Scientist: The target is a DUF1488 family protein from Burkholderiaceae: MIMFDGVIVAAEWFDEKRYGEYRGNGMTPQQAQAWVNAVELTEIFQGISLEKAKEFAYFIARLWDEAIKQNFPDEVTRASVVLEADLGEVFVTIGEFSD

The starting binder is a nanobody, numbered sequentially along its chain: EVQLVESGGGLVQPGGSLRLSCAASGRTSNFFTMAWYRQAPGKGRELVAGINILGRPKYADSVKGRFTISRDNAKNTLYLQMNSLRPEDTAVYYCAARIVIERLGSPSTLISISYWGQGTLVTVSS

Predicted starting complex, target first:
Amino acid sequence: MIMFDGVIVAAEWFDEKRYGEYRGNGMTPQQAQAWVNAVELTEIFQGISLEKAKEFAYFIARLWDEAIKQNFPDEVTRASVVLEADLGEVFVTIGEFSD
Amino acid sequence: EVQLVESGGGLVQPGGSLRLSCAASGRTSNFFTMAWYRQAPGKGRELVAGINILGRPKYADSVKGRFTISRDNAKNTLYLQMNSLRPEDTAVYYCAARIVIERLGSPSTLISISYWGQGTLVTVSS
Repeated sequence: MIMFDGVIVAAEWFDEKRYGEYRGNGMTPQQAQAWVNAVELTEIFQGISLEKAKEFAYFIARLWDEAIKQNFPDEVTRASVVLEADLGEVFVTIGEFSD
Repeated sequence: EVQLVESGGGLVQPGGSLRLSCAASGRTSNFFTMAWYRQAPGKGRELVAGINILGRPKYADSVKGRFTISRDNAKNTLYLQMNSLRPEDTAVYYCAARIVIERLGSPSTLISISYWGQGTLVTVSS
């Protein structure tokens, strides 16, 4: 995890081009943070049940929250699990989508 | 206020094509998911196609290979290209857009809410 443009990003898969596109479309750094950090577990683990994907997402979110607290103790940003049941999708991210 | 306006429906013969559009207004830069649903008379609303924040499409089995969903994030417009239309595709087609509302917790679980358009009628008939 690193600070970029005043927000926490997952350095291992941070796509600066995608981040720039979100900002160019009018997103704030905080909004773009959640979009660029989003990882779809149901795509990574093809065939995983929605319930197991949820369990894994919560596990990852806890690990990310601990890493945020340790490396960025003054930040209020948290990891989040997003459930998109109609599409059968589970995401984990850092940040919030609400404006 | 978020508003979704569908267009492009109409009467078409079997084997024909239509292109549906859904223009979103308001705070549209934050949509997590956009999707097309349809509802035939006397039936429940069903997912036709959806596209997530990563741009990855998903289709109902009944439309795979015939329909193509796409999204123009700069215009916040959702499209559905419908080819090789069948009478079974006759329905009111609805655009849906979802935002994610942050829910406090450890770990945080985000709840989504949907905005719906008014629908556009597609009739496939001889």

Colleague: All structures and binding outcomes here are computed predictions, with no experiments behind them.

Scientist: In the binder, CDR1's N30 grazes target Q31 and W35, while CDR2's N52 hydrogen-bonds to target E40 and E89 and rests against F91. Is N30S/N52K good or bad news for binding?

Colleague: Bad news: predicted binding weakens, so the starting design remains the baseline. No reliable pose emerges. Disrupting N52's hydrogen bonds is a plausible cause, but the two substitutions cannot be separated.

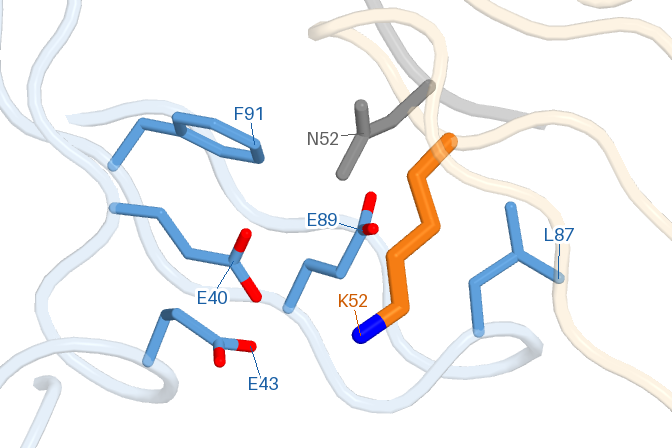
N52K is shown with the old side chain gray, the new one orange, and target E40, E43, L87, E89 and F91 blue. Dashes in these pictures mark polar contacts in a single prediction; a bond that most other predictions lack is treated as absent in the text.

Scientist: CDR3's V100 lies against target V82 and F97. Which way does affinity move with V100E?

Colleague: It is predicted to stay put, and the baseline stands. The pose shifts, with the glutamate meeting target L83 and forming a backbone hydrogen bond there. Binder I101 and E102 gain contacts while F32 loses its own, so gains may offset losses.

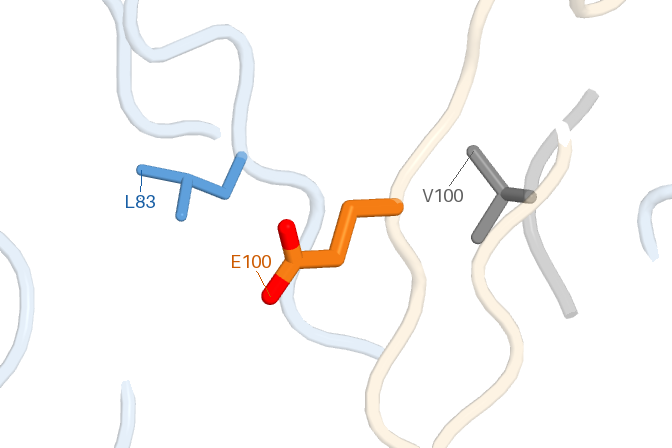
V100E is shown near target L83, with the old binder laid onto the new pose.

Scientist: In CDR3, L110 touches target S80, V82 and F97 and pairs with V81's backbone, while binder S112 only brushes target L83. Does L110Y/S112M favour or disfavour complex formation?

Colleague: It strongly favours it in the predictions, and becomes the baseline. Y110 keeps those contacts, reaches target E96, and adds hydrogen bonds to the backbones of L83 and F97. Binder M112 settles against target E84. Tyrosine offers a broad ring with a polar tip, and methionine offers reach, so either or both may be responsible.

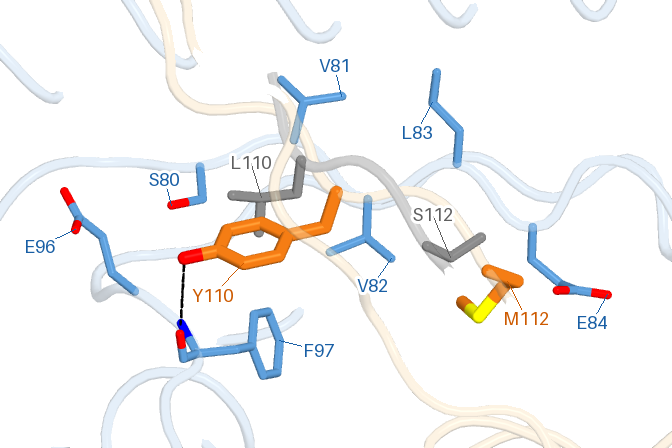
L110Y/S112M is shown with target S80, V81, V82, L83, E84, E96 and F97.

Scientist: CDR3's R98 forms salt bridges with target E84 and D86. Is R98K good or bad news?

Colleague: Neither; predicted binding is similar, so arginine stays. Lysine keeps both salt bridges, which probably makes it an adequate replacement beside this acidic pair.

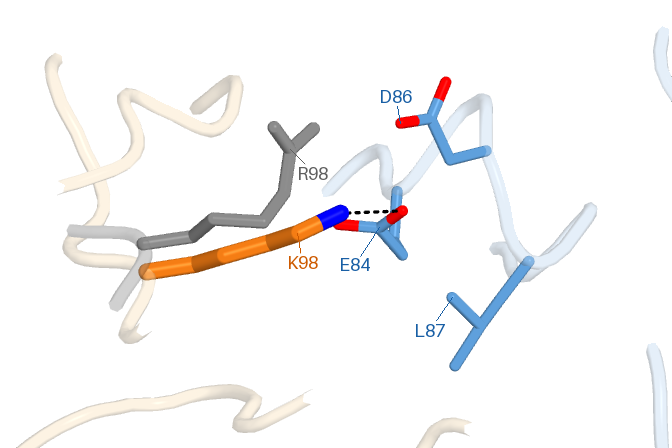
R98K is shown with target E84, D86 and L87.

Scientist: CDR1's T33 nestles against target E84 and L87. Where does affinity go with T33K?

Colleague: Sharply downward, by prediction, and the variant is dropped. The lysine scarcely reaches target E89, the pose shifts, and binder N30 and F32 lose contacts. Despite the nearby acids, it seems too long for the space threonine occupies.

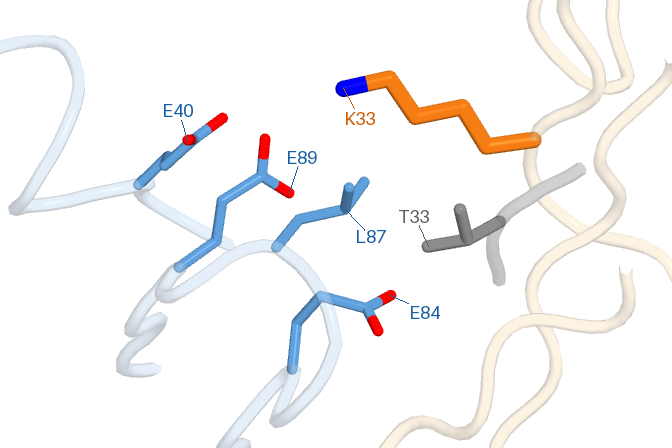
T33K is shown with target E40, E84, L87 and E89.

Scientist: Binder R98 bridges to target E84 and D86, and CDR3's T109 touches target Y58 and L83. Is complex formation favoured or disfavoured by R98Y/T109W?

Colleague: It is predicted to be heavily disfavoured, so the baseline holds. There is no trustworthy pose from which to read contacts. The variant removes a positive charge and adds two bulky rings that may not fit, but neither substitution can be blamed individually.

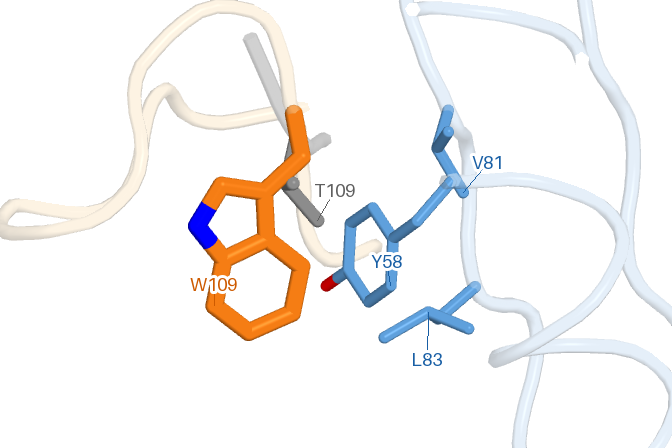
T109W is shown with target Y58, V81 and L83.

Scientist: CDR3's S108 sits against target S80 and makes a backbone hydrogen bond with V81. Is S108R good or bad news for binding?

Colleague: Good news: predicted binding improves, and this is the new baseline. Arginine preserves both interactions and extends to target E96, lying against it and forming a salt bridge. Its length and charge probably let it use an acidic neighbour that serine cannot reach.

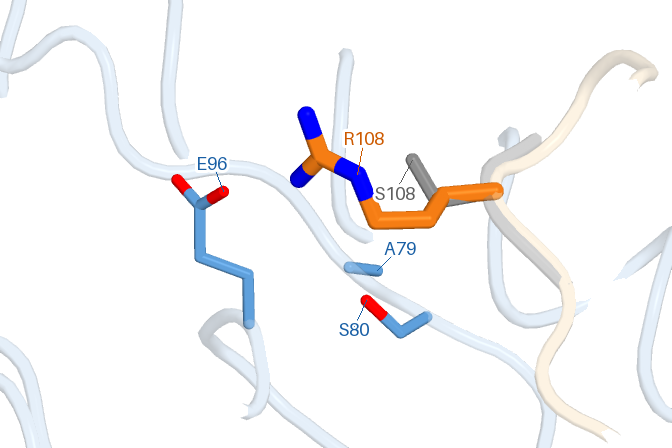
S108R is shown with target A79, S80 and E96.

Scientist: Binder Y110 contacts target S80, V82, E96 and F97, and hydrogen-bonds to the backbones of V81, L83 and F97. Which direction does affinity take with Y110P?

Colleague: Computed affinity falls steeply, so tyrosine stays. Proline touches only target S80 and F97, and those hydrogen bonds disappear. Binder T109 and I111 also leave target L83. Proline lacks both the aromatic ring and a backbone NH, so it likely undermines packing and backbone pairing together.

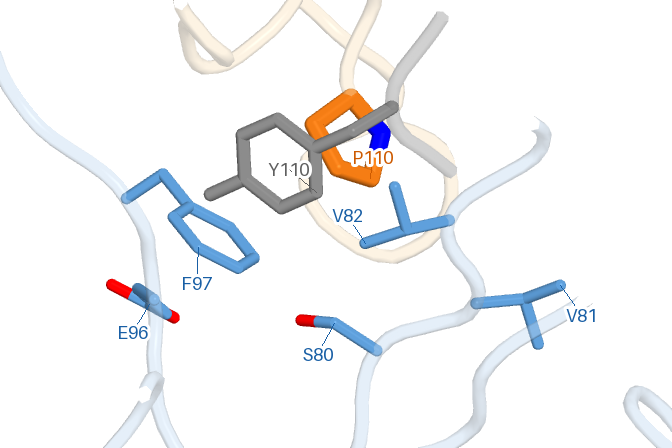
Y110P is shown with target S80, V81, V82, E96 and F97.

Scientist: CDR2's I53 leans on target W35. Does I53F favour or disfavour the complex?

Colleague: The modelled complex is favoured, and I53F joins the baseline. Phenylalanine retains target W35 and also reaches A38 and F91. The larger ring appears to cover this hydrophobic patch more fully.

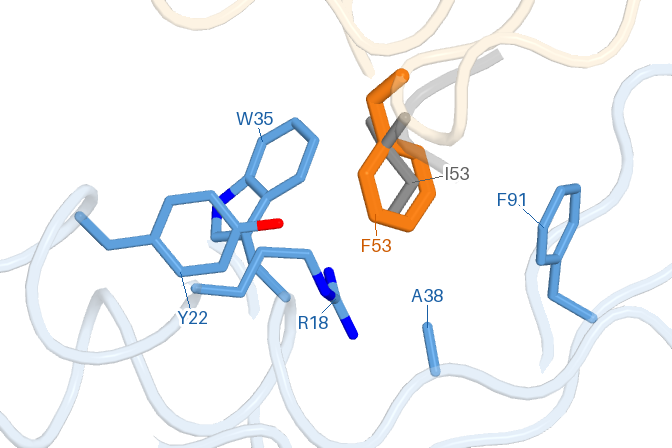
I53F is shown with target R18, Y22, W35, A38 and F91.

Scientist: CDR2's G50 makes only glancing contact with target L87. What news does G50D bring for binding?

Colleague: Very bad news in the predictions, so glycine stays. Aspartate presses against target L87 but puts its negative charge near E89. Binder N52 loses its hydrogen bonds to target E40 and E89, as does framework Y37 to target D86. Repulsion and crowding are the likely causes.

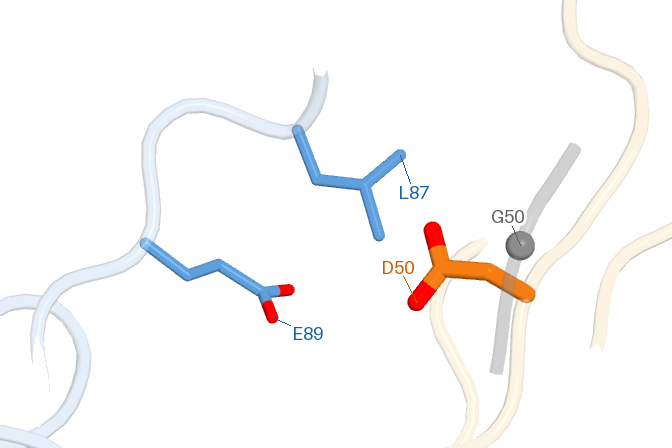
G50D is shown with target L87 and E89.

Scientist: In this baseline, binder T33 hydrogen-bonds to target E84 and touches L87, while binder T109 touches target L83. Which way does affinity move with T33S/T109V?

Colleague: Essentially nowhere, as computed, and the baseline is unchanged. Serine keeps the bond to target E84 but loses L87, while valine adds target Y58. Binder R108 also loses its salt bridge, so either the changes balance or that bridge is only part of arginine's benefit.

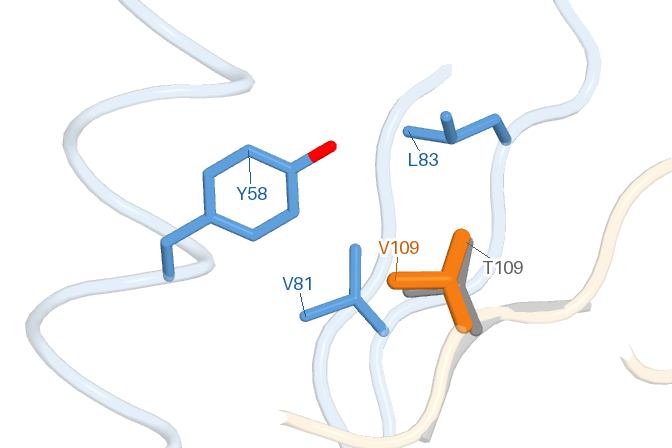
T109V is shown with target Y58, V81 and L83.

Scientist: Binder V100 now rests on target F97. Is complex formation favoured or disfavoured by V100L?

Colleague: Neither, according to the prediction, so valine remains. Leucine reaches target V82 as well as F97, but extra hydrophobic contact here apparently adds little.

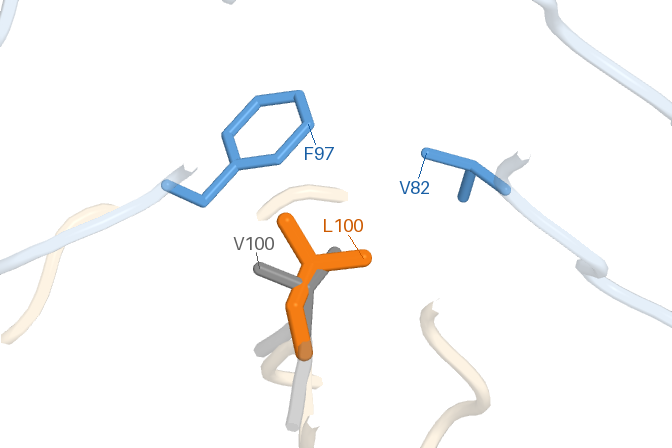
V100L is shown with target V82 and F97.

Scientist: CDR3's I111 lies against target L83. Is I111V good or bad news?

Colleague: Neither; expected binding is about the same, and isoleucine is kept. Valine still meets target L83, suggesting that the extra carbon is dispensable.

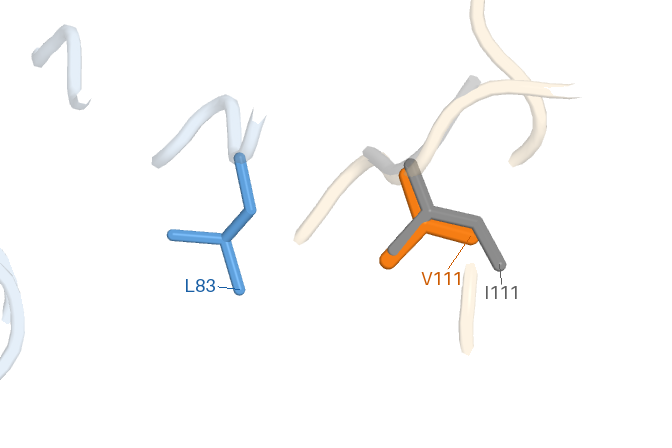
I111V is shown with target L83.

Scientist: Binder N30 now contacts target M27 and W35. Where does affinity go with N30R?

Colleague: Predicted affinity holds level, and the substitution is not adopted. Arginine keeps target M27 and gives up W35, so that contact from position 30 seems to contribute little.

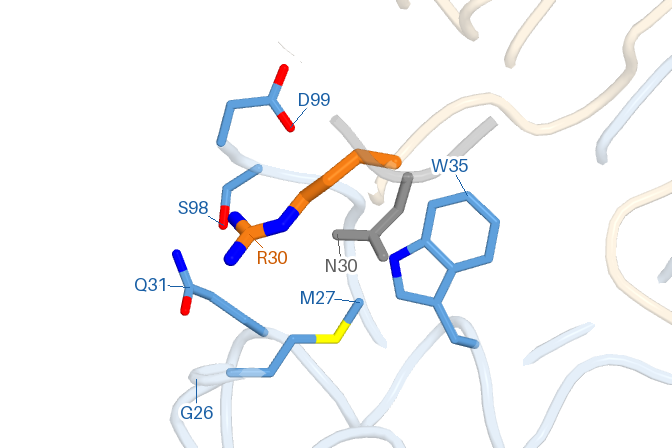
N30R is shown with target residues including M27, Q31 and W35.

Scientist: Binder T109 touches target L83. Does T109V on its own favour or disfavour the complex?

Colleague: Formation is predicted to be unaffected, and threonine stays. Valine keeps target L83 and adds Y58. The two side chains have similar shapes, and the hydroxyl appears unnecessary. Since T33S/T109V is also neutral, serine seems acceptable at binder position 33.

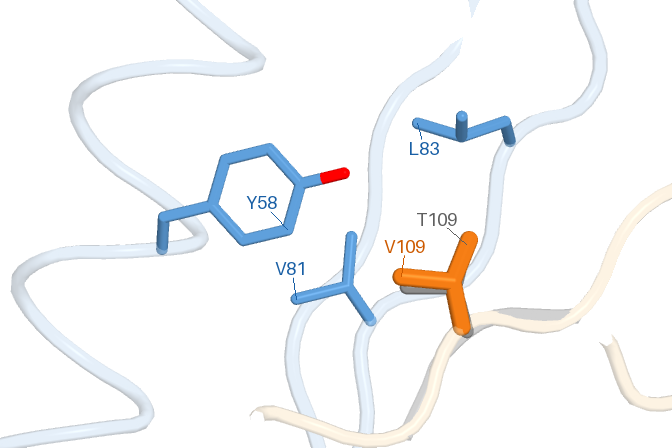
T109V is shown with target Y58, V81 and L83.

Scientist: CDR1's F32 sits among target W35, V82, F91 and F97. Is F32T good or bad news for binding?

Colleague: Bad news: modelled binding is far weaker, so phenylalanine is retained. Threonine merely skims target W35, and binder N30 and T33 lose contacts too. Binder F53 picks up target V82 and F97 without rescuing the variant. A small polar side chain probably cannot span this largely aromatic cluster.

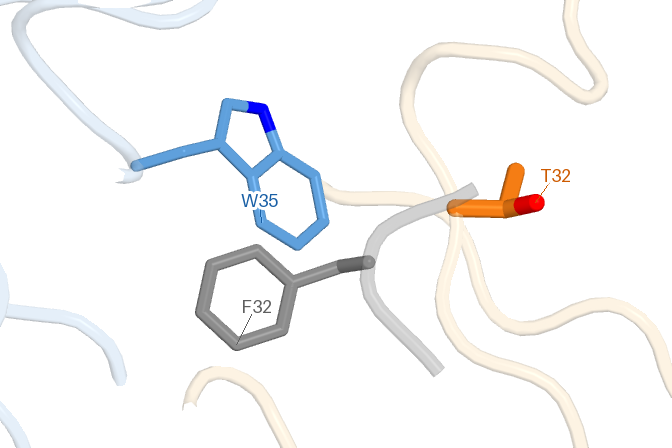
F32T is shown near target W35, with the old binder laid onto the new pose.

Scientist: Binder R98 still pairs with target E84 and D86. Which way does affinity move with R98K on the present baseline?

Colleague: It stays put in the prediction, and arginine again remains. Lysine forms both salt bridges, so the two positive side chains look interchangeable here.

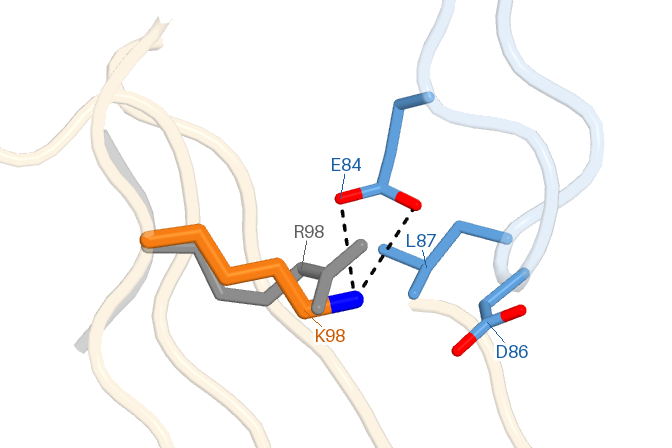
R98K is shown with target E84, D86 and L87.

Scientist: Starting from that same arginine and its salt bridges, is complex formation favoured or disfavoured by R98H?

Colleague: Neither, as modelled, so the baseline stands. Histidine trades the salt bridges for a hydrogen bond to target E84, and binder Y37 gains contact with target D86. A polar partner may therefore suffice, and charge loss alone is an unlikely explanation for R98Y/T109W.

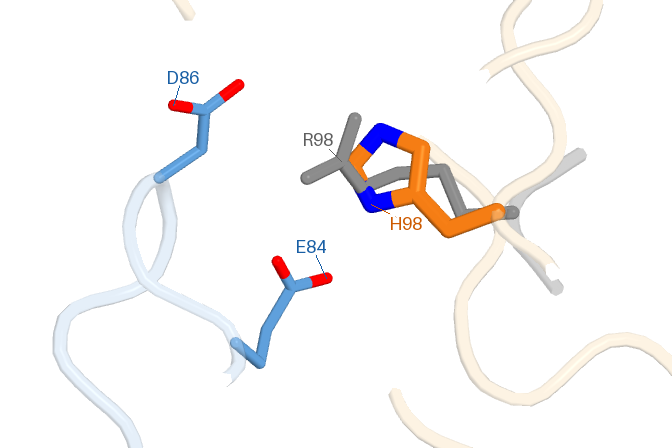
R98H is shown with target E84 and D86.

Scientist: Which design is best overall?

Colleague: The one carrying I53F/S108R/L110Y/S112M, which has a confidently modelled interface and is predicted to bind far better than the start: EVQLVESGGGLVQPGGSLRLSCAASGRTSNFFTMAWYRQAPGKGRELVAGINFLGRPKYADSVKGRFTISRDNAKNTLYLQMNSLRPEDTAVYYCAARIVIERLGSPRTYIMISYWGQGTLVTVSS

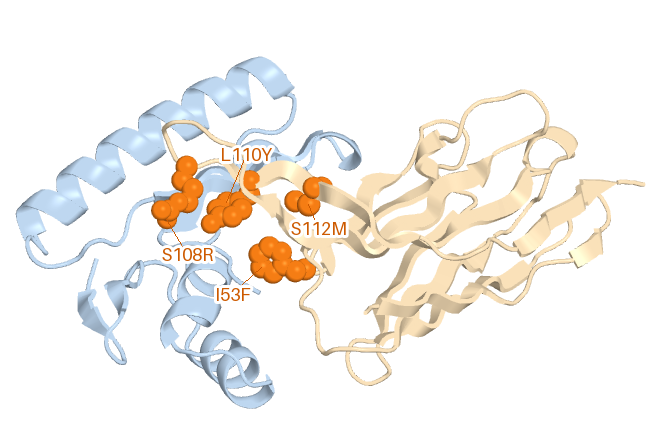
The whole final complex is shown with the target pale blue, the binder pale orange, and side chains that differ from the start as orange spheres.

Scientist: What does this target want from a binder?

Colleague: The predictions favour aromatic rings at binder positions 32 and 53, together covering target W35, A38, V82, F91 and F97. They also favour a CDR3 backbone paired with target V81 and L83, with arginine at binder position 108 reaching target E96. Binder Y110 and M112 are favoured as a pair, though their separate shares are unknown.

Facing the target's acidic E40, E84, D86 and E89, the favoured arrangement is polar and closely fitted: a small hydroxyl side chain at binder position 33, glycine at 50, the existing asparagine at 52, and arginine, lysine or histidine at 98. The single substitutions at binder positions 30, 100, 109 and 111 make little predicted difference, even when they add contacts.

The predictions argue against proline at binder position 110, losing the ring at 32, a long lysine at 33, and an acid at 50 beside target E89. They also disfavour N30S/N52K and R98Y/T109W, without showing which member of either pair is responsible.